Ribosomal protein uL11 from Ruegeria sp., the target here, presents a chemically mixed surface. Acidic side chains and lysines lie close together across its helices and loops, with nonpolar patches between them. An antibody Fv covering this site has to make up for the water it strips from charges of both signs while fitting the shape beneath them.

Target sequence: MAKKLVGSMKLQVPAGQANPSPPVGPALGQRGINIMEFCKAFNAKTADMEPGAPCPTVITYYQDKSFTMDIKTPPASYYLKKAAKIKSGANNPSRETAGTVTAAQVKEIAEAKMKDLNANDIEAAMQIILGSARSMGIEVK

Starting Fv: VH: QVQLVQSGAEVKKPGASVKVSCKAFGYIFRPLAMHWVRQAPGQGLEWVGWINPLFGTTNYAQKFQGRVTMTRDTSISTAYMELSRLRSDDTAVYYCARRLSGDGGFAIWGQGTMVTVSS VL: DIQMTQSPSSVSASVGDRVTIACRASESIYKFVNWYQQRPGKAPQLLIYAADTLESGVPSRFSGSGSGTDFTLTINSLQPEDFATYYCQQRDTPPVTFGGGTKLEIK

A model of the two together, with the target as the first chain:
Amino acid sequence: MAKKLVGSMKLQVPAGQANPSPPVGPALGQRGINIMEFCKAFNAKTADMEPGAPCPTVITYYQDKSFTMDIKTPPASYYLKKAAKIKSGANNPSRETAGTVTAAQVKEIAEAKMKDLNANDIEAAMQIILGSARSMGIEVK
Amino acid sequence: QVQLVQSGAEVKKPGASVKVSCKAFGYIFRPLAMHWVRQAPGQGLEWVGWINPLFGTTNYAQKFQGRVTMTRDTSISTAYMELSRLRSDDTAVYYCARRLSGDGGFAIWGQGTMVTVSS
Amino acid sequence: DIQMTQSPSSVSASVGDRVTIACRASESIYKFVNWYQQRPGKAPQLLIYAADTLESGVPSRFSGSGSGTDFTLTINSLQPEDFATYYCQQRDTPPVTFGGGTKLEIK
């Protein structure tokens, strides 16, 4: 018998660090989703990712209180800031450099995000990452 | 085809160190770590730890904390595990392994590297 | 650490038999159990993940079931290539831990 879909929701959840505190617990609780079951499942699925990496997560939930999750890769900006060892991009990218990354790091980030990028090959994915770096004031050497 | 190829067998004396390499071939698109698992002769599988290749972040089993160092060289797609202050009970086959998806187990394994520690 | 207790430690069976291997976790791990096959001198190979999902390319005679603390691997109609050692693994809570293994021998 097919499950009856109730809805979907989006949360950004830190890899390996899901817990019942806000915003996760209240959001799930309002929808009848078992909070601890979600946290355990999310943490198991992300256990060997970079700890704390922000994962956009789409949660689909059903009338029988079951759910599924689609865990997306962290944003390109997260990877770029981490690789450049900075906390924020430049206030004015056209006038200042907030940090630097290497072409090899750009390729690694592109490979890590490939499944979530609208790109047909690694070169196209790298161009998307390069655009993000430029918009953040991160120089690529 | 994704493949992990490990360095060759090593014979060491107690107190020495060993460094095992694991080279990845094929297209590998992942935010997921490289794991290391060992197996003493005639024994079961024991998890050693993981290294995430993007930033070199590591997580070691408590038993190995302070003796194991995992590193990687992303330019040659190679992960390394170094175990120091070797004891005879470190004699084992050391495997590298990884997941291909977030729900999966270790779908890809290296062929194993035998490390023998004897006086 | 979560202990995984596997039983039996060995079993003898004939080609065509049905074999069931059990794995018990020391605390609830929902469905975060994987099963591996290891032939002598070879690396383990993934058979089942998430307790009951077959890995791509694994024959349908293998199946997994269970949730919580009690899990089983079932092999229907044993084939000659199935004589190996089988391990369960939990990935619910670090550190990753494995069962002690079950050696499946030809009778």

All structures and outcomes below reflect how a computational model sees the interface, and none was measured in a lab. Each step is compared with the template, the best design up to that point. Antibody residues are marked VH or VL, and unmarked residues belong to the target. Numbering is sequential along each chain.

In the starting template, VH Pro31 grazes Asp48, Met49, Tyr79 and Ala112, and VH Asn52 hydrogen-bonds to the Asp48 backbone. Should we expect VH P31V + VH N52F to leave binding intact, or change it?

Prediction: Change it, for the worse. VH Val31 rests against Tyr79 and Ala112, VH Phe52 meets Met49 and Glu50, and VH Thr57 loses contact with Pro51. A bulky ring may sit poorly beside this acidic loop, though either substitution could be responsible.

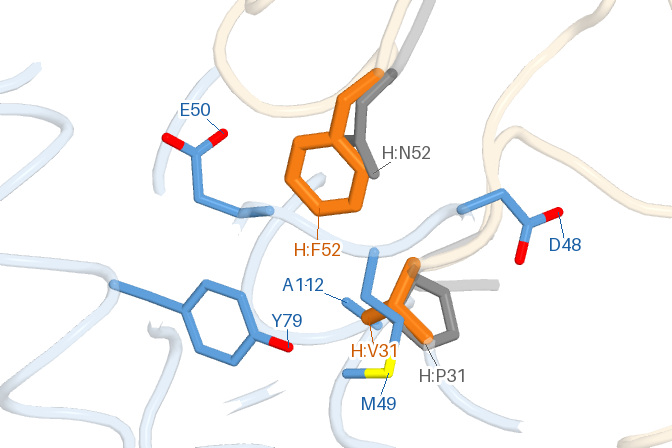
VH P31V + VH N52F, with old side chains in gray, new ones in orange, and target Asp48, Met49, Glu50, Tyr79 and Ala112 in blue. In every panel, a dashed line is a polar contact in that particular model; only those that persist from model to model count as bonds in the text.

VH Thr57 hydrogen-bonds to Glu50 and touches Pro51, while VL Tyr30 lies against Glu37. Is the VH T57K + VL Y30H version a better binder than the template?

Prediction: No, it is expected to be a far poorer one. The complex cannot be modelled reliably, so no new contacts can be read. Losing threonine's short hydrogen-bonding side chain may matter, but the two effects cannot be separated.

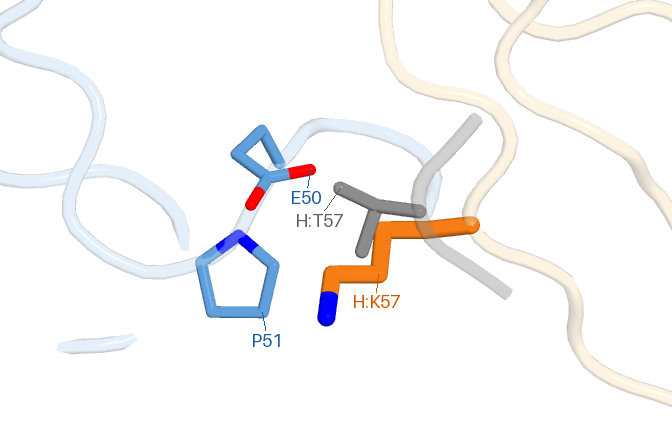
VH T57K is shown with target Glu50 and Pro51.

VH Phe55, in CDR-H2, nestles among Glu50, Tyr79, Lys82 and Ala83. Is VH F55Y bad news for binding?

Prediction: Yes, modelled binding suffers. The tyrosine trades Ala83 for Tyr78, and VH Asn52 loses its hydrogen bond to Asp48. The added hydroxyl probably shifts the ring in a niche better suited to a wholly nonpolar group.

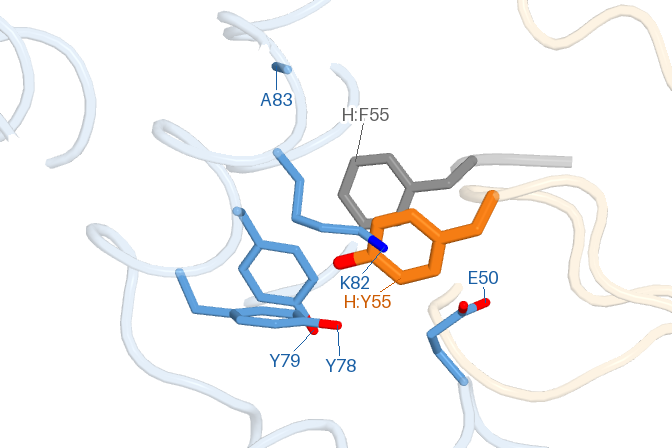
VH F55Y is shown among target Glu50, Tyr78, Tyr79, Lys82 and Ala83.

VH Phe29, in CDR-H1, leans on Glu111, whereas VL Val33 has no lasting target contact. Does VH F29S + VL V33F damage the interface?

Prediction: No, it likely benefits binding, and both substitutions enter the template. VH Ser29 skims the stretch from Glu111 to Lys115, and VL Phe33 also lacks a steady contact. VH Leu54 gains Ile109, but VH Asn52 and VH Thr74 lose hydrogen bonds, and VH Arg30 nears the like-charged Lys115. These mixed changes do not explain the gain, which may come from how the loops settle.

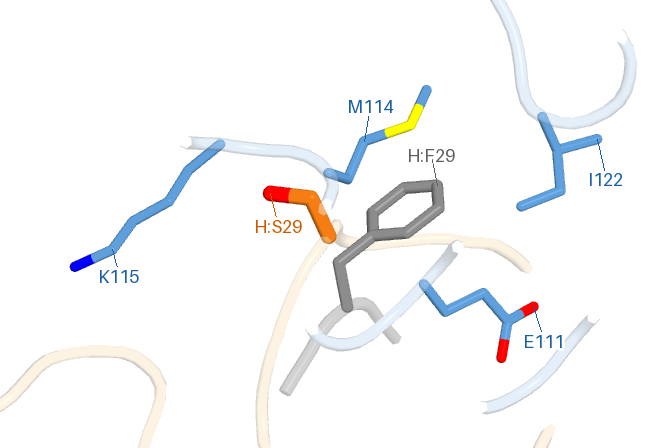
VH F29S is shown with target Glu111, Met114, Lys115 and Ile122.

VH Ala33 sits against Asp48, and VL Pro94 just reaches Ala47. Does the VH A33Y + VL P94Y variant gain or lose affinity?

Prediction: It loses a great deal of computed affinity. No dependable binding arrangement emerges. One or both of the large rings may crowd the target loop that carries Ala47 and Asp48.

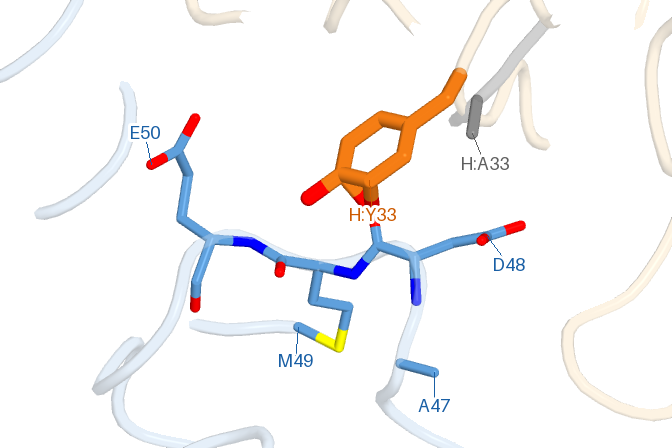
VH A33Y is shown with target Ala47, Asp48, Met49 and Glu50.

VH Ala33 meets Asp48 with only a methyl group for a side chain. Should we expect VH A33Y alone to preserve binding, or change it?

Prediction: Change it, much for the worse. Again the model cannot place the antibody with confidence. This substitution is therefore enough to do the harm, probably because there is no room for a ring so close to Asp48.

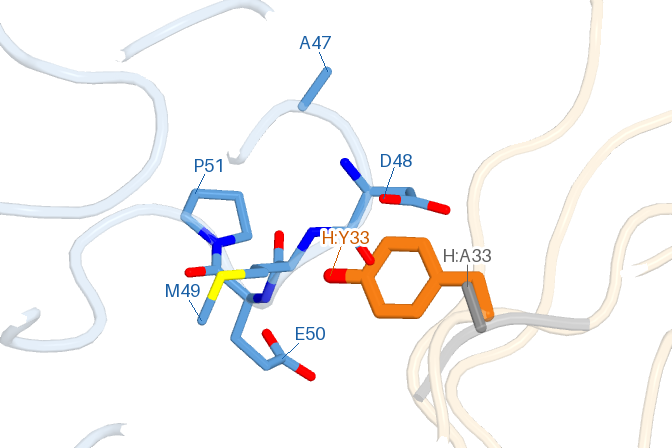
VH A33Y is shown beside the target loop from Ala47 to Pro51.

VL Ile29, in CDR-L1, makes only glancing contact with Lys40. Does VL I29V make a better binder than the template?

Prediction: No, they are predicted to be on par, and the template stays. VL Val29 has no steady contact, and the VL Ser28 backbone loses its hydrogen bond to Lys40. However, VL Thr93 now bonds to that lysine and VL Tyr30 lies against it, so the changes plausibly cancel.

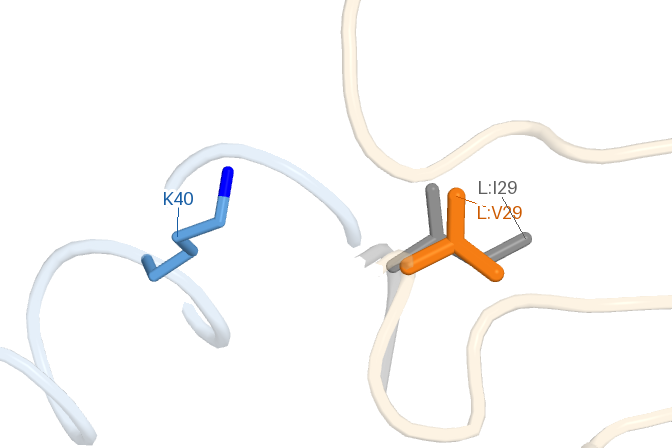
VL I29V is shown with target Lys40.

The template's VH Ala33 is a neutral residue in contact with the acidic Asp48. Is VH A33K bad news for binding?

Prediction: Yes, modelled binding suffers severely, and no trustworthy structure results. Lysine could in principle pair with aspartate, but VH Arg99 already supplies such a partner in the starting design. As with tyrosine, size is the likely obstacle.

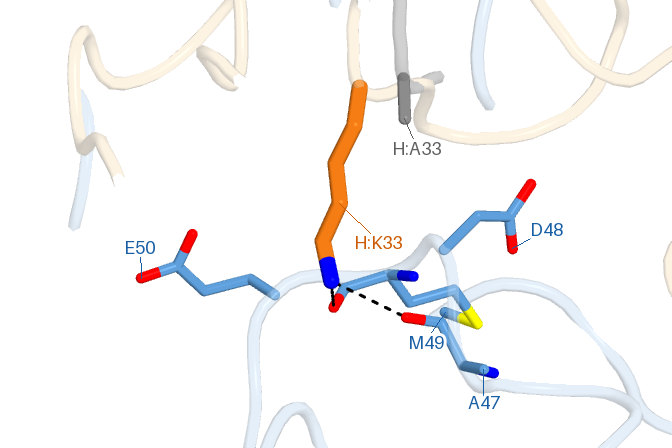
VH A33K is shown with target Ala47, Asp48, Met49 and Glu50.

VH Gly102, in CDR-H3, brushes Lys45, and VL Arg91 hydrogen-bonds to the Ala44 backbone. Would VH G102R + VL R91Q damage the interface?

Prediction: Yes, binding likely suffers. VH Arg102 reaches Lys45 and Ile71, but VL Gln91 fails to keep the hydrogen bond. VH Leu54 also leaves Ile109, and VH Phe55 leaves Glu50. The cost could lie in the lost bond, in a positive charge beside Lys45, or in both.

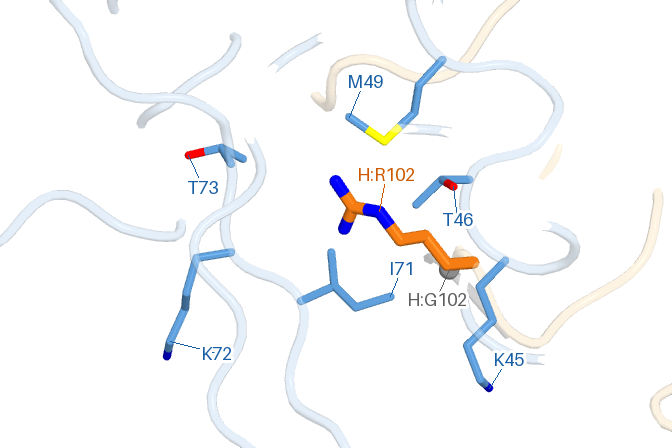
VH G102R is shown with target residues including Lys45, Met49 and Ile71.

VH Phe55 contacts Glu50, Tyr79, Lys82 and Ala83, while VH Gly102 hardly meets Lys45. Does VH F55Y + VH G102R raise or lower affinity?

Prediction: Computed affinity falls sharply. VH Tyr55 bonds to the Tyr79 backbone but gives up Glu50 and Ala83. VH Arg102 lies against Lys45, Met49 and Ile71, and VH Leu54 again loses Ile109. The tyrosine was unfavorable alone, and repulsion between the arginine and Lys45 may add to that penalty.

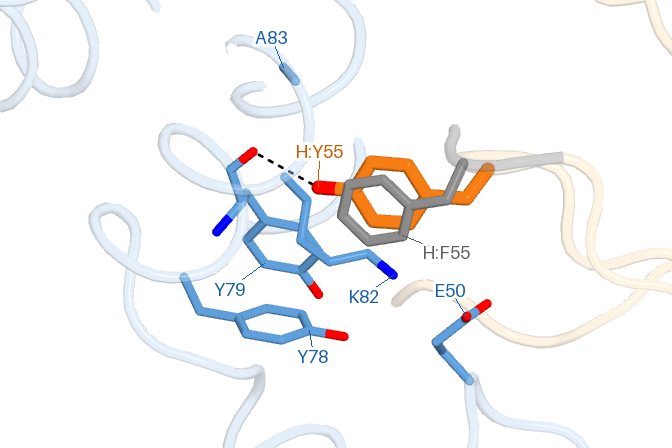
VH F55Y is shown with target Glu50, Tyr78, Tyr79, Lys82 and Ala83.

VH Tyr27 lightly touches Glu111, and VL Asp92 forms a salt bridge with Lys40. Should we expect VH Y27I + VL D92L to leave binding as it is, or change it?

Prediction: Change it, for the better, and both substitutions are carried forward. VH Ile27 fits against Glu111 and Ile122, while VL Leu92 and VL Tyr30 both meet Lys40, which loses its bond to VL Ser28. VH Pro31 gains Thr73. Exposed salt bridges are often worth little, so nonpolar contact may more than repay this one, although neither substitution can be credited alone.

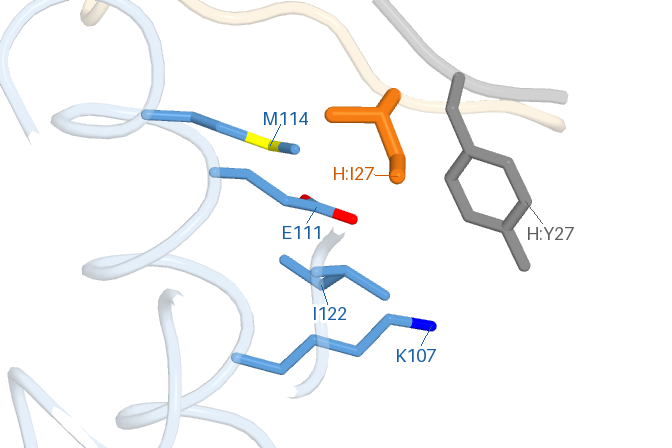
VH Y27I is shown with target Lys107, Glu111, Met114 and Ile122.

With no side chain, VH Gly102 still only grazes Lys45. Is the VH G102Y version a better binder than the template?

Prediction: Yes, it is the better binder in the model and becomes the template. VH Tyr102 covers Lys45, Met49 and Ile71. VH Pro53 gains Glu108, while VL Tyr30 leaves Lys40. Arginine reached the same three residues in a paired step, which suggests that this patch rewards being filled by a side chain with no positive charge.

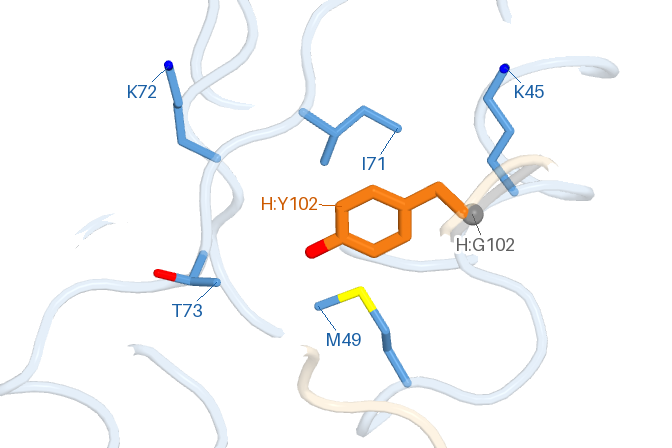
VH G102Y is shown with target Lys45, Met49, Ile71, Lys72 and Thr73.

VH Thr57 hydrogen-bonds to Glu50 and touches Pro51, and VL Phe32 lies across Ala41, Ala44 and Lys45. Is VH T57I + VL F32W bad news for binding?

Prediction: Yes, binding is expected to weaken. VL Trp32 keeps the same partners, but VH Ile57 retains only nonpolar contact with Glu50. VH Asn52 switches its bond from Glu50 to the Asp48 backbone, and other contacts shift, including a new salt bridge from VH Arg72 to Glu108. Depriving Glu50 of hydrogen bonds is a plausible cause, though the larger ring may contribute.

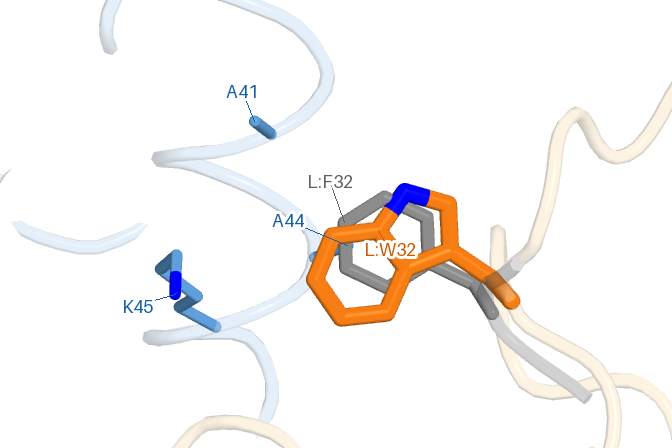
VL F32W is shown with target Ala41, Ala44 and Lys45.

In the template, VH Asn52 hydrogen-bonds to Glu50 and VL Tyr30 rests on Glu37. Does VH N52D + VL Y30N harm the interface?

Prediction: No, binding likely holds, and the template is unchanged. VH Asp52 puts a negative charge near Glu50, VL Asn30 makes no lasting contact, and VH Pro31 and VH Pro53 lose Ala112 and Glu108 respectively. The contacts do not explain why this is tolerated.

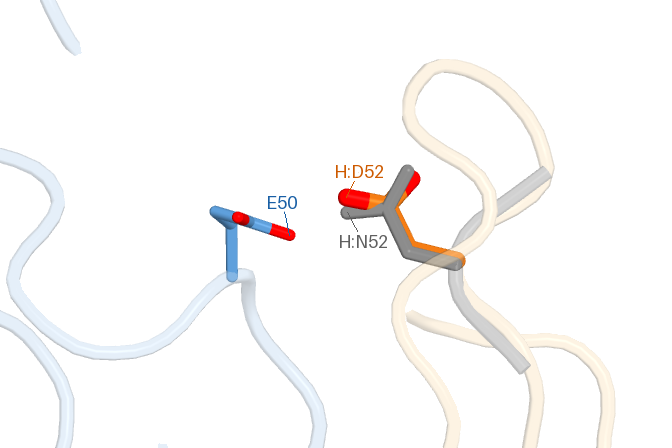
VH N52D is shown with target Glu50.

VH Ala33 touches Asp48 and holds it through backbone hydrogen bonds. Does the VH A33R variant gain or lose affinity?

Prediction: It loses modelled affinity by a wide margin. VH Arg33 bonds to the backbone of Ala47, Asp48 and Met49, but the original backbone pairing disappears. VH His35 no longer presses against Asp48, and VH Pro31 exchanges Thr73 and Ala112 for Tyr79. Despite its new bonds, the long side chain appears to disrupt a close fit.

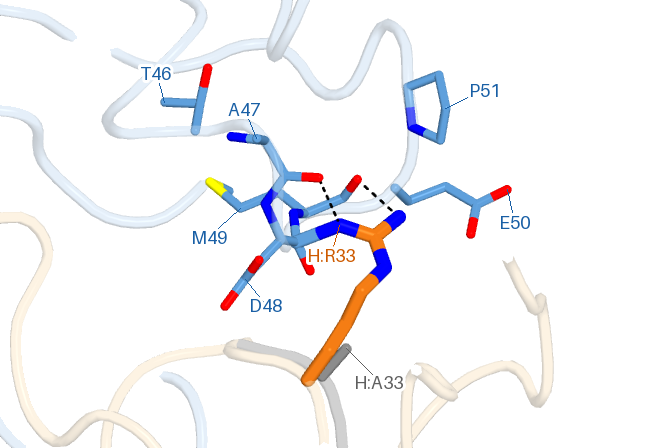
VH A33R is shown beside the target stretch from Thr46 to Pro51.

The best design of the series carries VH Y27I + VH F29S + VH G102Y + VL V33F + VL D92L. It is predicted to bind far better than the starting Fv, and its interface is modelled with confidence.

Final Fv: VH: QVQLVQSGAEVKKPGASVKVSCKAFGIISRPLAMHWVRQAPGQGLEWVGWINPLFGTTNYAQKFQGRVTMTRDTSISTAYMELSRLRSDDTAVYYCARRLSYDGGFAIWGQGTMVTVSS VL: DIQMTQSPSSVSASVGDRVTIACRASESIYKFFNWYQQRPGKAPQLLIYAADTLESGVPSRFSGSGSGTDFTLTINSLQPEDFATYYCQQRLTPPVTFGGGTKLEIK

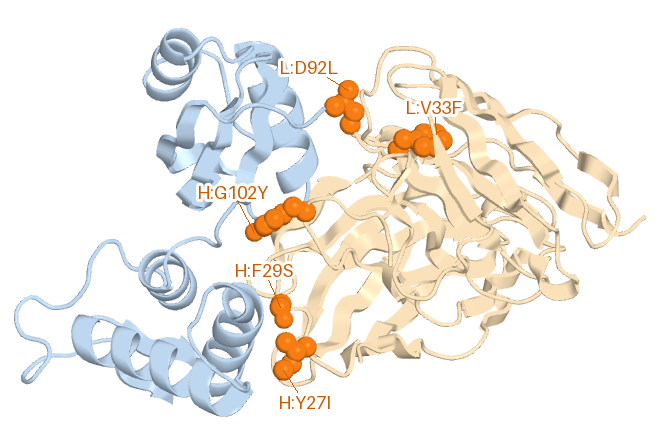
The whole final complex, with the target in pale blue, the antibody in pale orange, and side chains that differ from the start as orange spheres.

The predictions favor an interface centered on the target's Asp48 loop. VH Ala33 stays small and pairs with Asp48 through its backbone, while VH His35 and VH Arg99, neither varied here, supply a hydrogen bond and a salt bridge. Nearby, phenylalanine is preferred at VH 55, a small hydrogen-bonding residue probably suits VH 57, and tyrosine at VH 102 fills the patch formed by Lys45, Met49 and Ile71.

Toward the edges, the favored residues are aliphatic VH Ile27 with VL Leu92, and small VH Ser29 with aromatic VL Phe33, each supported only as a pair. VL Phe32 and VL Arg91 hold the helix around Ala44 and seem worth keeping. VL 29 accepts valine, and VH 52 and VL 30 together tolerate small polar replacements.

Above all, the predictions argue against large side chains at VH 33, even when their charge complements Asp48, and against a hydroxyl on the VH 55 ring. With less certainty, they also disfavor a positive charge at VH 102, a bulky ring at VH 52, and lysine or isoleucine at VH 57.